The target is a DsbA family protein from Lactobacillaceae: MAEIPINDHDTLNLGNPNAPHQLTVVMNLSCRYCKQWWRRNFKTIQSAMDAGRLALHIKFWTVNKPALLIGNIAHQFIDFKHPEMAFEFVKKLIQNQNDFKRYSVEAVPKYLQSEYGVVTHNDDSDIINTTLELKSAGVRGIPTIIIDGNWHDSYHYRLPEL

The starting design is a 74-residue minibinder: ETIYEKFLRIAGLILKLNPDNEEIQKTAKDMMKLIRRIEKDPGGMTEAEIKELFLKYLRPLMKIVYAASNDAYQ

Backbone model:
């Protein structure tokens, strides 16, 4: 497996960047299995970040599949340059995934603007480029979890205590 | 990075990821030819207009590429 590109323009970076543990998660905001994995592991992630023991890097998977189209649009609204605010948006959207997935692709931008106060920051070429780079690095699906260089491609995978 | 460099890099990734797909190979190479022609003579187009033109080519190409994607947890 090649190395996942980590940067400030298409990666949501949180926690202490020099932390002993490094976690990269590849997800789509409308993916049901990504939500399930996130819910099971969130307390571990947040606790480790609060303690300075974990850096979190989130990459967004954008593919033309019906179940993911709504998430693809939501990825355009992530402000990678303001990661703490972007993380609050991402956390809330995952928590409210069932509600936001009820909107059509035509209606969801206004819903996101009205309910979350967000605007677009990324266009089609940005989110396409990110996914092509992820595919080139060896990502084949979501969620993909990379903890301390170790790759896991099952939403059943549980993070160890960090 | 210029807009031309970005879209040439995207086309190159598509070619690398789909070496045996003749439709993708031809379409991505045609897109690269267009990008290089416009780069030499943008004809007074704004960066936003050039970007939108390239997205017209990229969107149908990416539909073909994404349709071949196999997401284990979709």
């Amino acid at each position: 497996m090649a190395e996942i590109p980590i940067n400030d323009h298409d990666t949501l970076n949180l926690g202490n960047p020099n932390a002993p543990h490094q976690l990269t998660v590849v997800m789509n905001l409308s993916c049901r299995y990504c939500k399930q994995w996130w819910r099971r592991n969130f307390k571990t992630i947040q606790s480790a970040m609060d303690a300075g023991r974990l850096a979190l890097h989130i990459k967004f998977w954008t593919v033309n599949k019906p179940a993911l189209l709504i998430g693809n649009i939501a990825h355009q609204f992530i402000d990678f340059k303001h990661p703490e605010m972007a993380f609050e948006f991402v956390k809330k959207l995952i928590q409210n995934q069932n509600d936001f997935k009820r909107y059509s692709v035509e209606a969801v931008p206004k819903y996101l603007q009205s309910e979350y106060g967000v605007v677009t920051h990324n266009d089609d070429s940005d989110i396409i480029n990110t996914t092509l780079e992820l595919k080139s690095a060896g990502v084949r699906g979501i969620p993909t979890i990379i903890i301390d260089g170790n790759w896991h491609d099952s939403y059943h995978y549980r993070l160890p205590e960090l | 990075e210029t807009i031309y460099e970005k879209f040439l890099r995207i086309a190159g990734l598509i070619l690398k990821l789909n070496p045996d797909n003749e439709e993708i190979q031809k379409t991505a190479k045609d897109m690269m030819k267009l990008i290089r022609r416009i780069e030499k003579d943008p004809g007074g187009m704004t960066e936003a207009e050039i970007k939108e033109l390239f997205l017209k080519y990229l969107r149908p190409l990416m539909k073909i590429v994404y349709a071949a994607s196999n997401d284990a947890y979709q």

The site centers on a target helix that begins with acidic residues and exposes hydrophobic Ile128 and Leu132, beside the target loop holding Val63 and Asn64. Binder helices 1 and 3 lie against it. Every effect on binding described here, like every structure, is predicted by computation rather than measured. Each trial alters the reference, meaning the best design so far. Substitutions are always in the binder, and residues numbered above 74 are always the target's.

Trial 1. Lys6 in helix 1 hydrogen-bonds to target Ser125 and forms a salt bridge with Asp126, while Leu58 in helix 3 touches Ile128. What does Lys6Leu/Leu58Phe do?

Prediction: The pair is expected to reduce affinity greatly, and no reliable binding mode emerges. Leucine cannot make lysine's polar bonds and phenylalanine may crowd the interface, so either could be responsible.

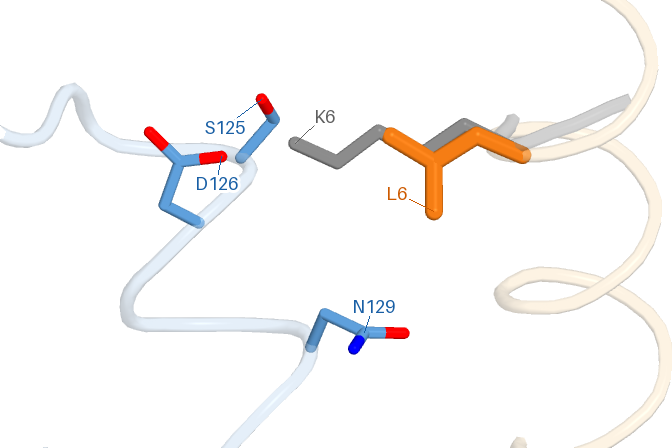
Lys6Leu near target Ser125, Asp126 and Asn129, with the old side chain gray, the new one orange and target residues blue. Each close-up shows one of several predicted models, with close polar atoms joined by dashes; a bond that most other predictions lack is treated as absent in the text.

Trial 2. Met62 in helix 3 rests against target Ile128 and Leu132. How does Met62Val fare?

Prediction: Predicted binding is much stronger, and this becomes the reference. Val62 touches only Ile128. A compact, less flexible side chain may let the helices fit together better.

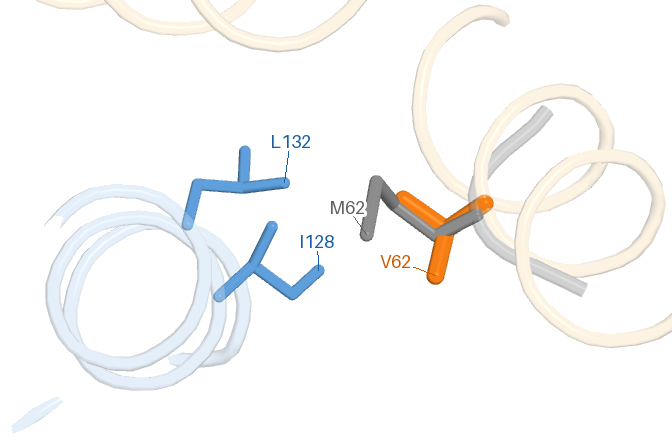
Met62Val beside target Ile128 and Leu132.

Trial 3. Leu55 in helix 3 contacts target Ser125. What follows from Leu55Met?

Prediction: The substitution is predicted to be tolerated, with no clear gain, so the reference stays. Methionine reaches Asp124 as well as Ser125, but probably fills much the same role as leucine.

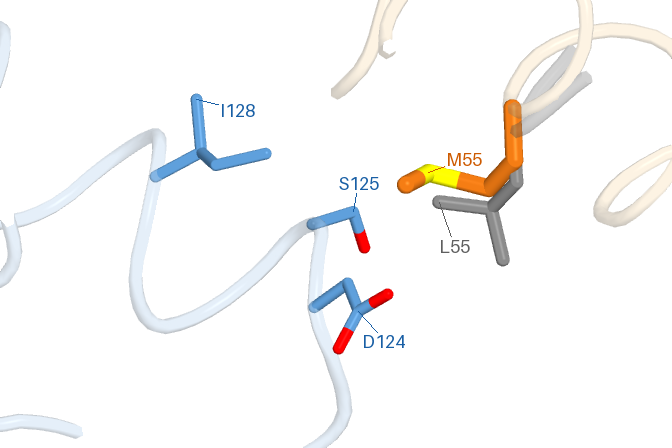
Leu55Met with target Asp124, Ser125 and Ile128.

Trial 4. Leu58 now lies against target Ser125 and Ile128. What does Leu58Phe do alone?

Prediction: It is expected to hurt badly, leaving the binder without a well-defined placement. The ring is probably too bulky here, which could also account for trial 1.

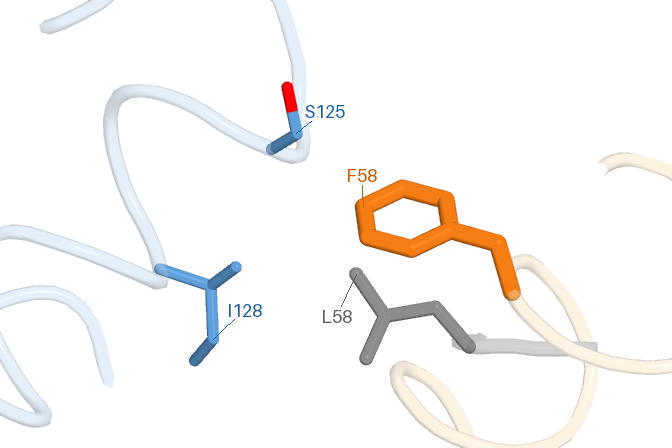
Leu58Phe beside target Ser125 and Ile128.

Trial 5. In helix 1, Leu13 touches target Leu132 and Lys16 grazes Ser136. In helix 3, Tyr66 meets target Val63 and Asn64. What about Leu13Met/Lys16Met/Tyr66Leu?

Prediction: The variant is predicted to bind far more weakly. Met13 adds Glu133, Met16 still grazes Ser136, and Leu66 touches target Val63 and Lys135, while binder Asp71 gains a salt bridge to target Lys65. Losing the ring beside target Asn64 may matter, but no substitution is isolated.

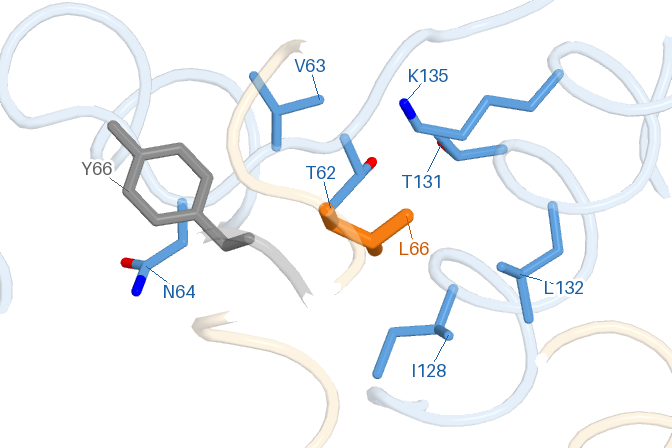
Tyr66Leu near target Val63, Asn64 and Lys135.

Trial 6. Arg9 in helix 1 bonds with target Asn129 and Glu133, and Tyr66 meets the target loop. Asp71, in the binder's tail, touches target Trp61 and pairs with Lys135. How does Arg9Leu/Tyr66Thr/Asp71Tyr compare?

Prediction: The set is predicted to be very damaging, and its contacts cannot be assigned reliably. Removing charge pairing and the ring at 66 together plausibly costs too much.

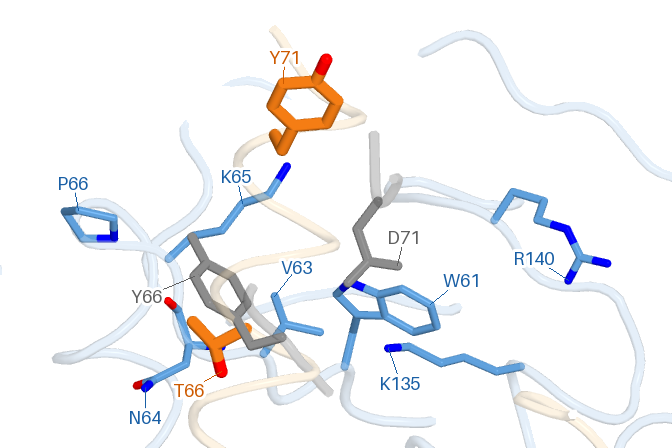
Tyr66Thr/Asp71Tyr near target Trp61, Val63, Asn64 and Lys135.

Trial 7. Phe7 in helix 1 touches target Ser125, whereas Met32 and Arg36 in helix 2 make no lasting target contact. What is the effect of Phe7Tyr/Met32Glu/Arg36Lys?

Prediction: Predicted binding is much weaker, with no dependable complex. The added hydroxyl may fit poorly, or Glu32 may disturb the binder's fold; the contacts do not settle it.

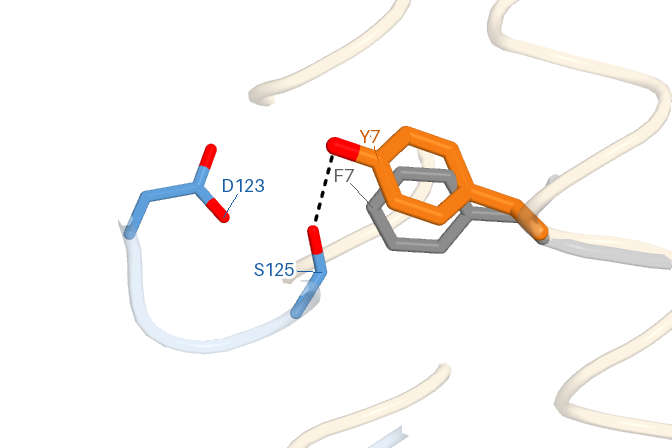
Phe7Tyr beside target Asp123 and Ser125.

Trial 8. Leu13 contacts target Leu132, Tyr66 contacts target Val63 and Asn64, and Tyr73 in the tail contacts target Lys65 and Ile142. What happens with Leu13Phe/Tyr66Ile/Tyr73Gly?

Prediction: These are expected to reduce affinity sharply, and the binder's position becomes uncertain. Crowding at 13 and lost aromatic surface at 66 and 73 are all possible causes.

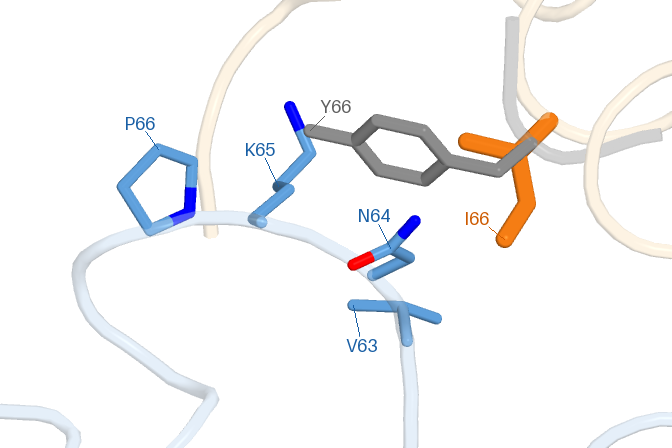
Tyr66Ile near target Val63, Asn64 and Lys65.

Trial 9. Lys6 bonds with target Ser125 and Asp126, and Tyr66 sits against target Val63 and Asn64. What does Lys6His/Tyr66Trp bring?

Prediction: The pair is expected to enhance affinity and is carried forward. His6 keeps the Ser125 hydrogen bond without the salt bridge. Trp66 keeps the loop contacts and adds Thr131, Leu132 and Lys135. Its larger ring may help span loop and helix, though either substitution could supply the gain.

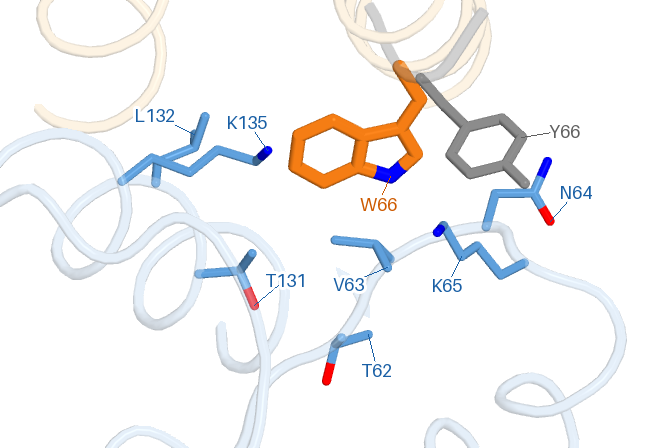
Tyr66Trp among target Val63, Asn64, Thr131, Leu132 and Lys135.

Trial 10. Ile10 in helix 1 touches target Ser125 and Asn129, and Trp66 spans the target's loop and helix. How does Ile10Met/Trp66Tyr fare?

Prediction: This variant is predicted to bind much more weakly. Met10 adds Ile128 and Leu132, and His6 reaches Asn129. Tyr66 hydrogen-bonds to the backbone of target Thr62 but loses Thr131 and Leu132. Methionine may fit worse despite its reach, or the smaller ring may cost packing.

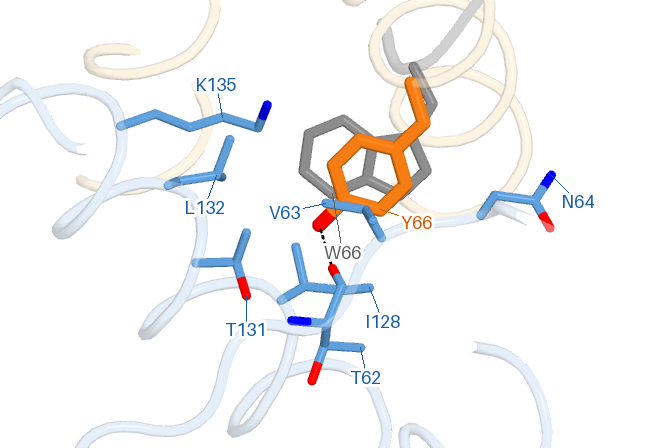
Trp66Tyr near target Thr62, Val63, Asn64, Thr131 and Leu132.

Trial 11. Arg9 hydrogen-bonds to target Asn129 and pairs with Glu133. Ser69 in helix 3 brushes Lys135, and Ala72 in the tail has no regular partner. What about Arg9His/Ser69Glu/Ala72Lys?

Prediction: The set is predicted to be advantageous and gives the new reference. His9 hydrogen-bonds to Glu133, Glu69 forms a salt bridge with Lys135, and Lys72 grazes Arg140. Leu58 loses Ile128, and Trp66 loses Thr131 and Leu132. The new charge pair may offset those losses, but it is not tested alone.

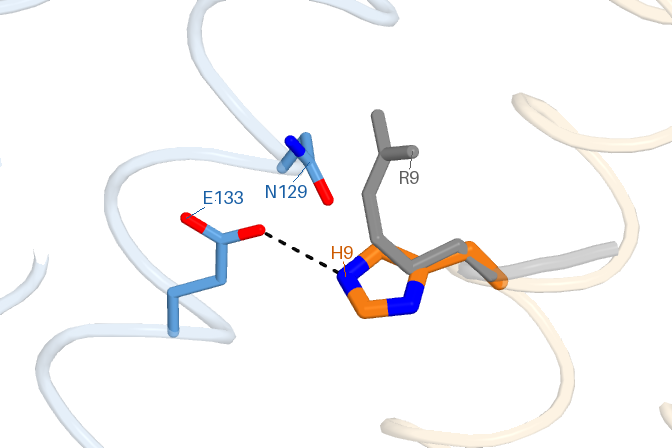
Arg9His beside target Asn129 and Glu133.

Trial 12. Ile10 meets target Ser125 and Asn129, Leu17 in helix 1 meets Leu132, Lys135 and Ser136, and Val62 meets Ile128. What follows from Ile10Trp/Leu17Val/Val62Ile?

Prediction: Together they are expected to hurt severely, and no convincing arrangement is found. Enlarging two central side chains while shortening another probably spoils the fit to the target helix.

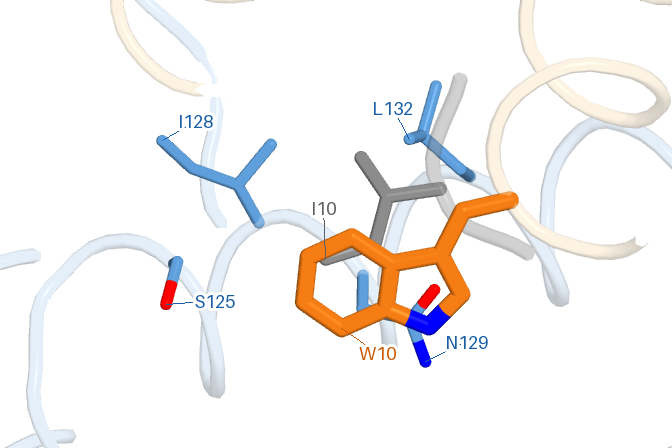
Ile10Trp with target Ser125, Ile128, Asn129 and Leu132.

Trial 13. Leu55 touches target Ser125, Trp66 now touches target Asn64 and Ile128, and Lys72 brushes Arg140. What does Leu55His/Trp66Ser/Lys72Gln do?

Prediction: Predicted binding is far weaker, and the binder shifts on the target. His55 has no stable contact, Ser66 only grazes target Asn64, and Gln72 skims Arg140 and Gly141. Lost hydrophobic packing along helix 3 is a likely cause.

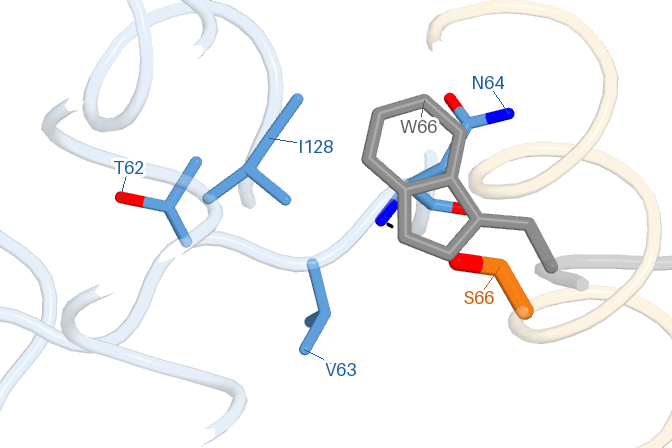
Trp66Ser near target Val63, Asn64 and Ile128.

Trial 14. With Trp66 against target Asn64 and Ile128, how does Trp66Tyr alone compare?

Prediction: Predicted binding is about the same, and the reference keeps tryptophan. Tyr66 touches only target Asn64, so either ring seems sufficient. This points toward Ile10Met as the problem in trial 10, although the background differs.

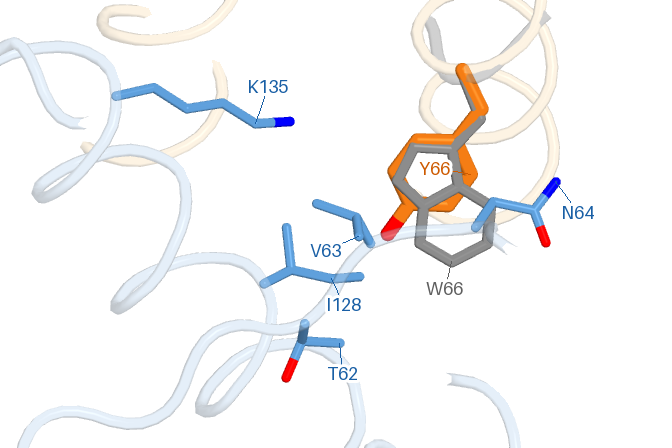
Trp66Tyr beside target Asn64, Ile128 and Lys135.

Trial 15. Ile10 and Leu55 both touch target Ser125, and Ile10 also meets Asn129. Tyr73 lies against target Trp61, Lys135 and Arg140, its backbone bonding to target Lys65. What happens with Ile10Pro/Leu55Phe/Tyr73Phe?

Prediction: The combination is predicted to be highly damaging, with no trustworthy bound structure. Proline probably disrupts helix 1, though the other substitutions may contribute.

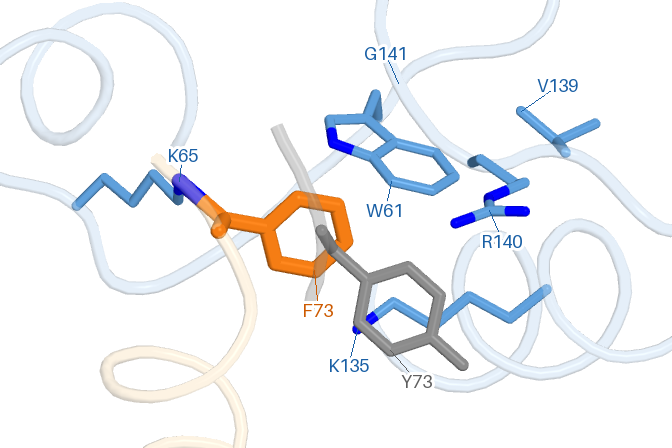
Tyr73Phe among target Trp61, Lys65, Lys135 and Arg140.

Trial 16. Arg59 in helix 3 forms a salt bridge with target Asp124. What is the effect of Arg59Asp?

Prediction: It is expected to reduce affinity greatly. Asp59 finds no steady partner. Reversing the charge removes the bridge and probably repels this acidic end of the target helix.

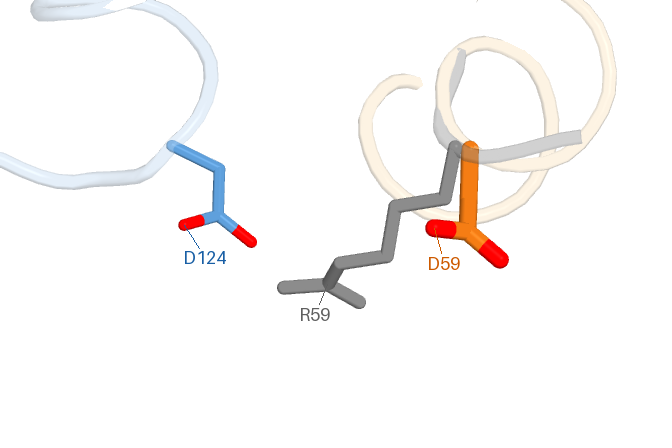
Arg59Asp near target Asp124.

Trial 17. Leu13 rests on target Leu132 and Glu133, and Lys51 in helix 3 pairs with Asp123. How does Leu13Phe/Lys51Arg fare?

Prediction: The variant is predicted to bind far more weakly and cannot be placed with confidence. Since arginine keeps the charge, crowding by Phe13 is the likelier cause, but the two are not separated.

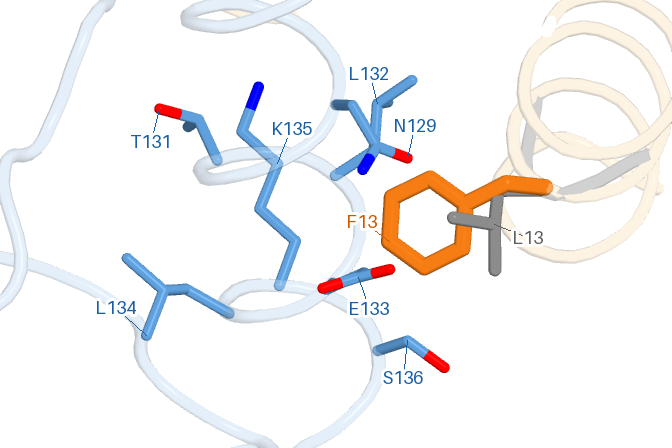
Leu13Phe near target Asn129, Leu132, Glu133 and Ser136.

Trial 18. Leu13 has the same target neighbors, Leu132 and Glu133. What does Leu13Ile do?

Prediction: It is expected to hurt badly. Ile13 keeps both contacts, but binder Leu17 loses Leu132. Branching closer to the backbone may upset how these neighboring side chains share the hydrophobic patch.

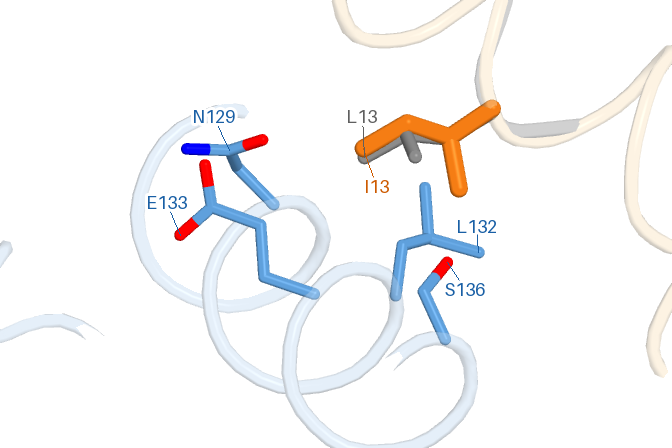
Leu13Ile beside target Leu132 and Glu133.

The best design overall comes from trial 11, carries Lys6His/Arg9His/Met62Val/Tyr66Trp/Ser69Glu/Ala72Lys, and is predicted to bind much more tightly than the start: ETIYEHFLHIAGLILKLNPDNEEIQKTAKDMMKLIRRIEKDPGGMTEAEIKELFLKYLRPLVKIVWAAENDKYQ

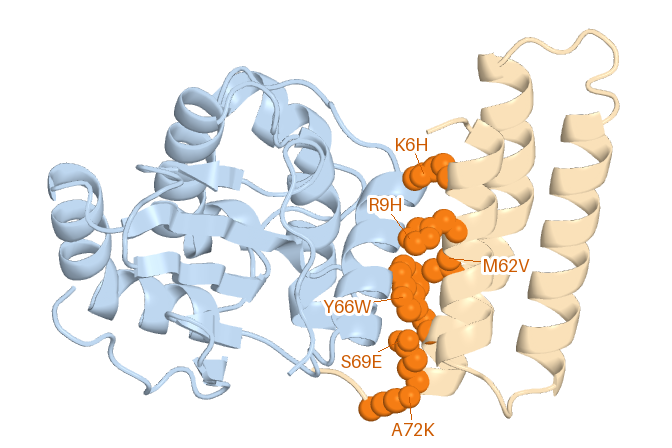
The final complex, with the target pale blue, the binder pale orange and side chains that differ from the start as orange spheres.

The predictions favor a closely fitted aliphatic surface over the target helix from Ser125 to Ser136, supplied by binder Ile10, Leu13, Ile14, Leu17, Leu58 and Val62. The clearest preferences are valine over methionine at 62, leucine over phenylalanine at 58, and leucine over isoleucine at 13. Position 55 accepts leucine or methionine. Beside target Asn64, position 66 accepts tryptophan or tyrosine; nonaromatic residues there appear only in combinations predicted to be damaging.

Around this core, the predictions favor complementary polar groups, most clearly Arg59 opposite target Asp124. With less direct support, they favor Lys51 at Asp123, Glu69 at Lys135, and hydrogen-bonding side chains at 6 and 9 for Ser125 and Glu133. They argue against negative charge facing Asp124, bulky rings in the aliphatic core, and proline within helix 1.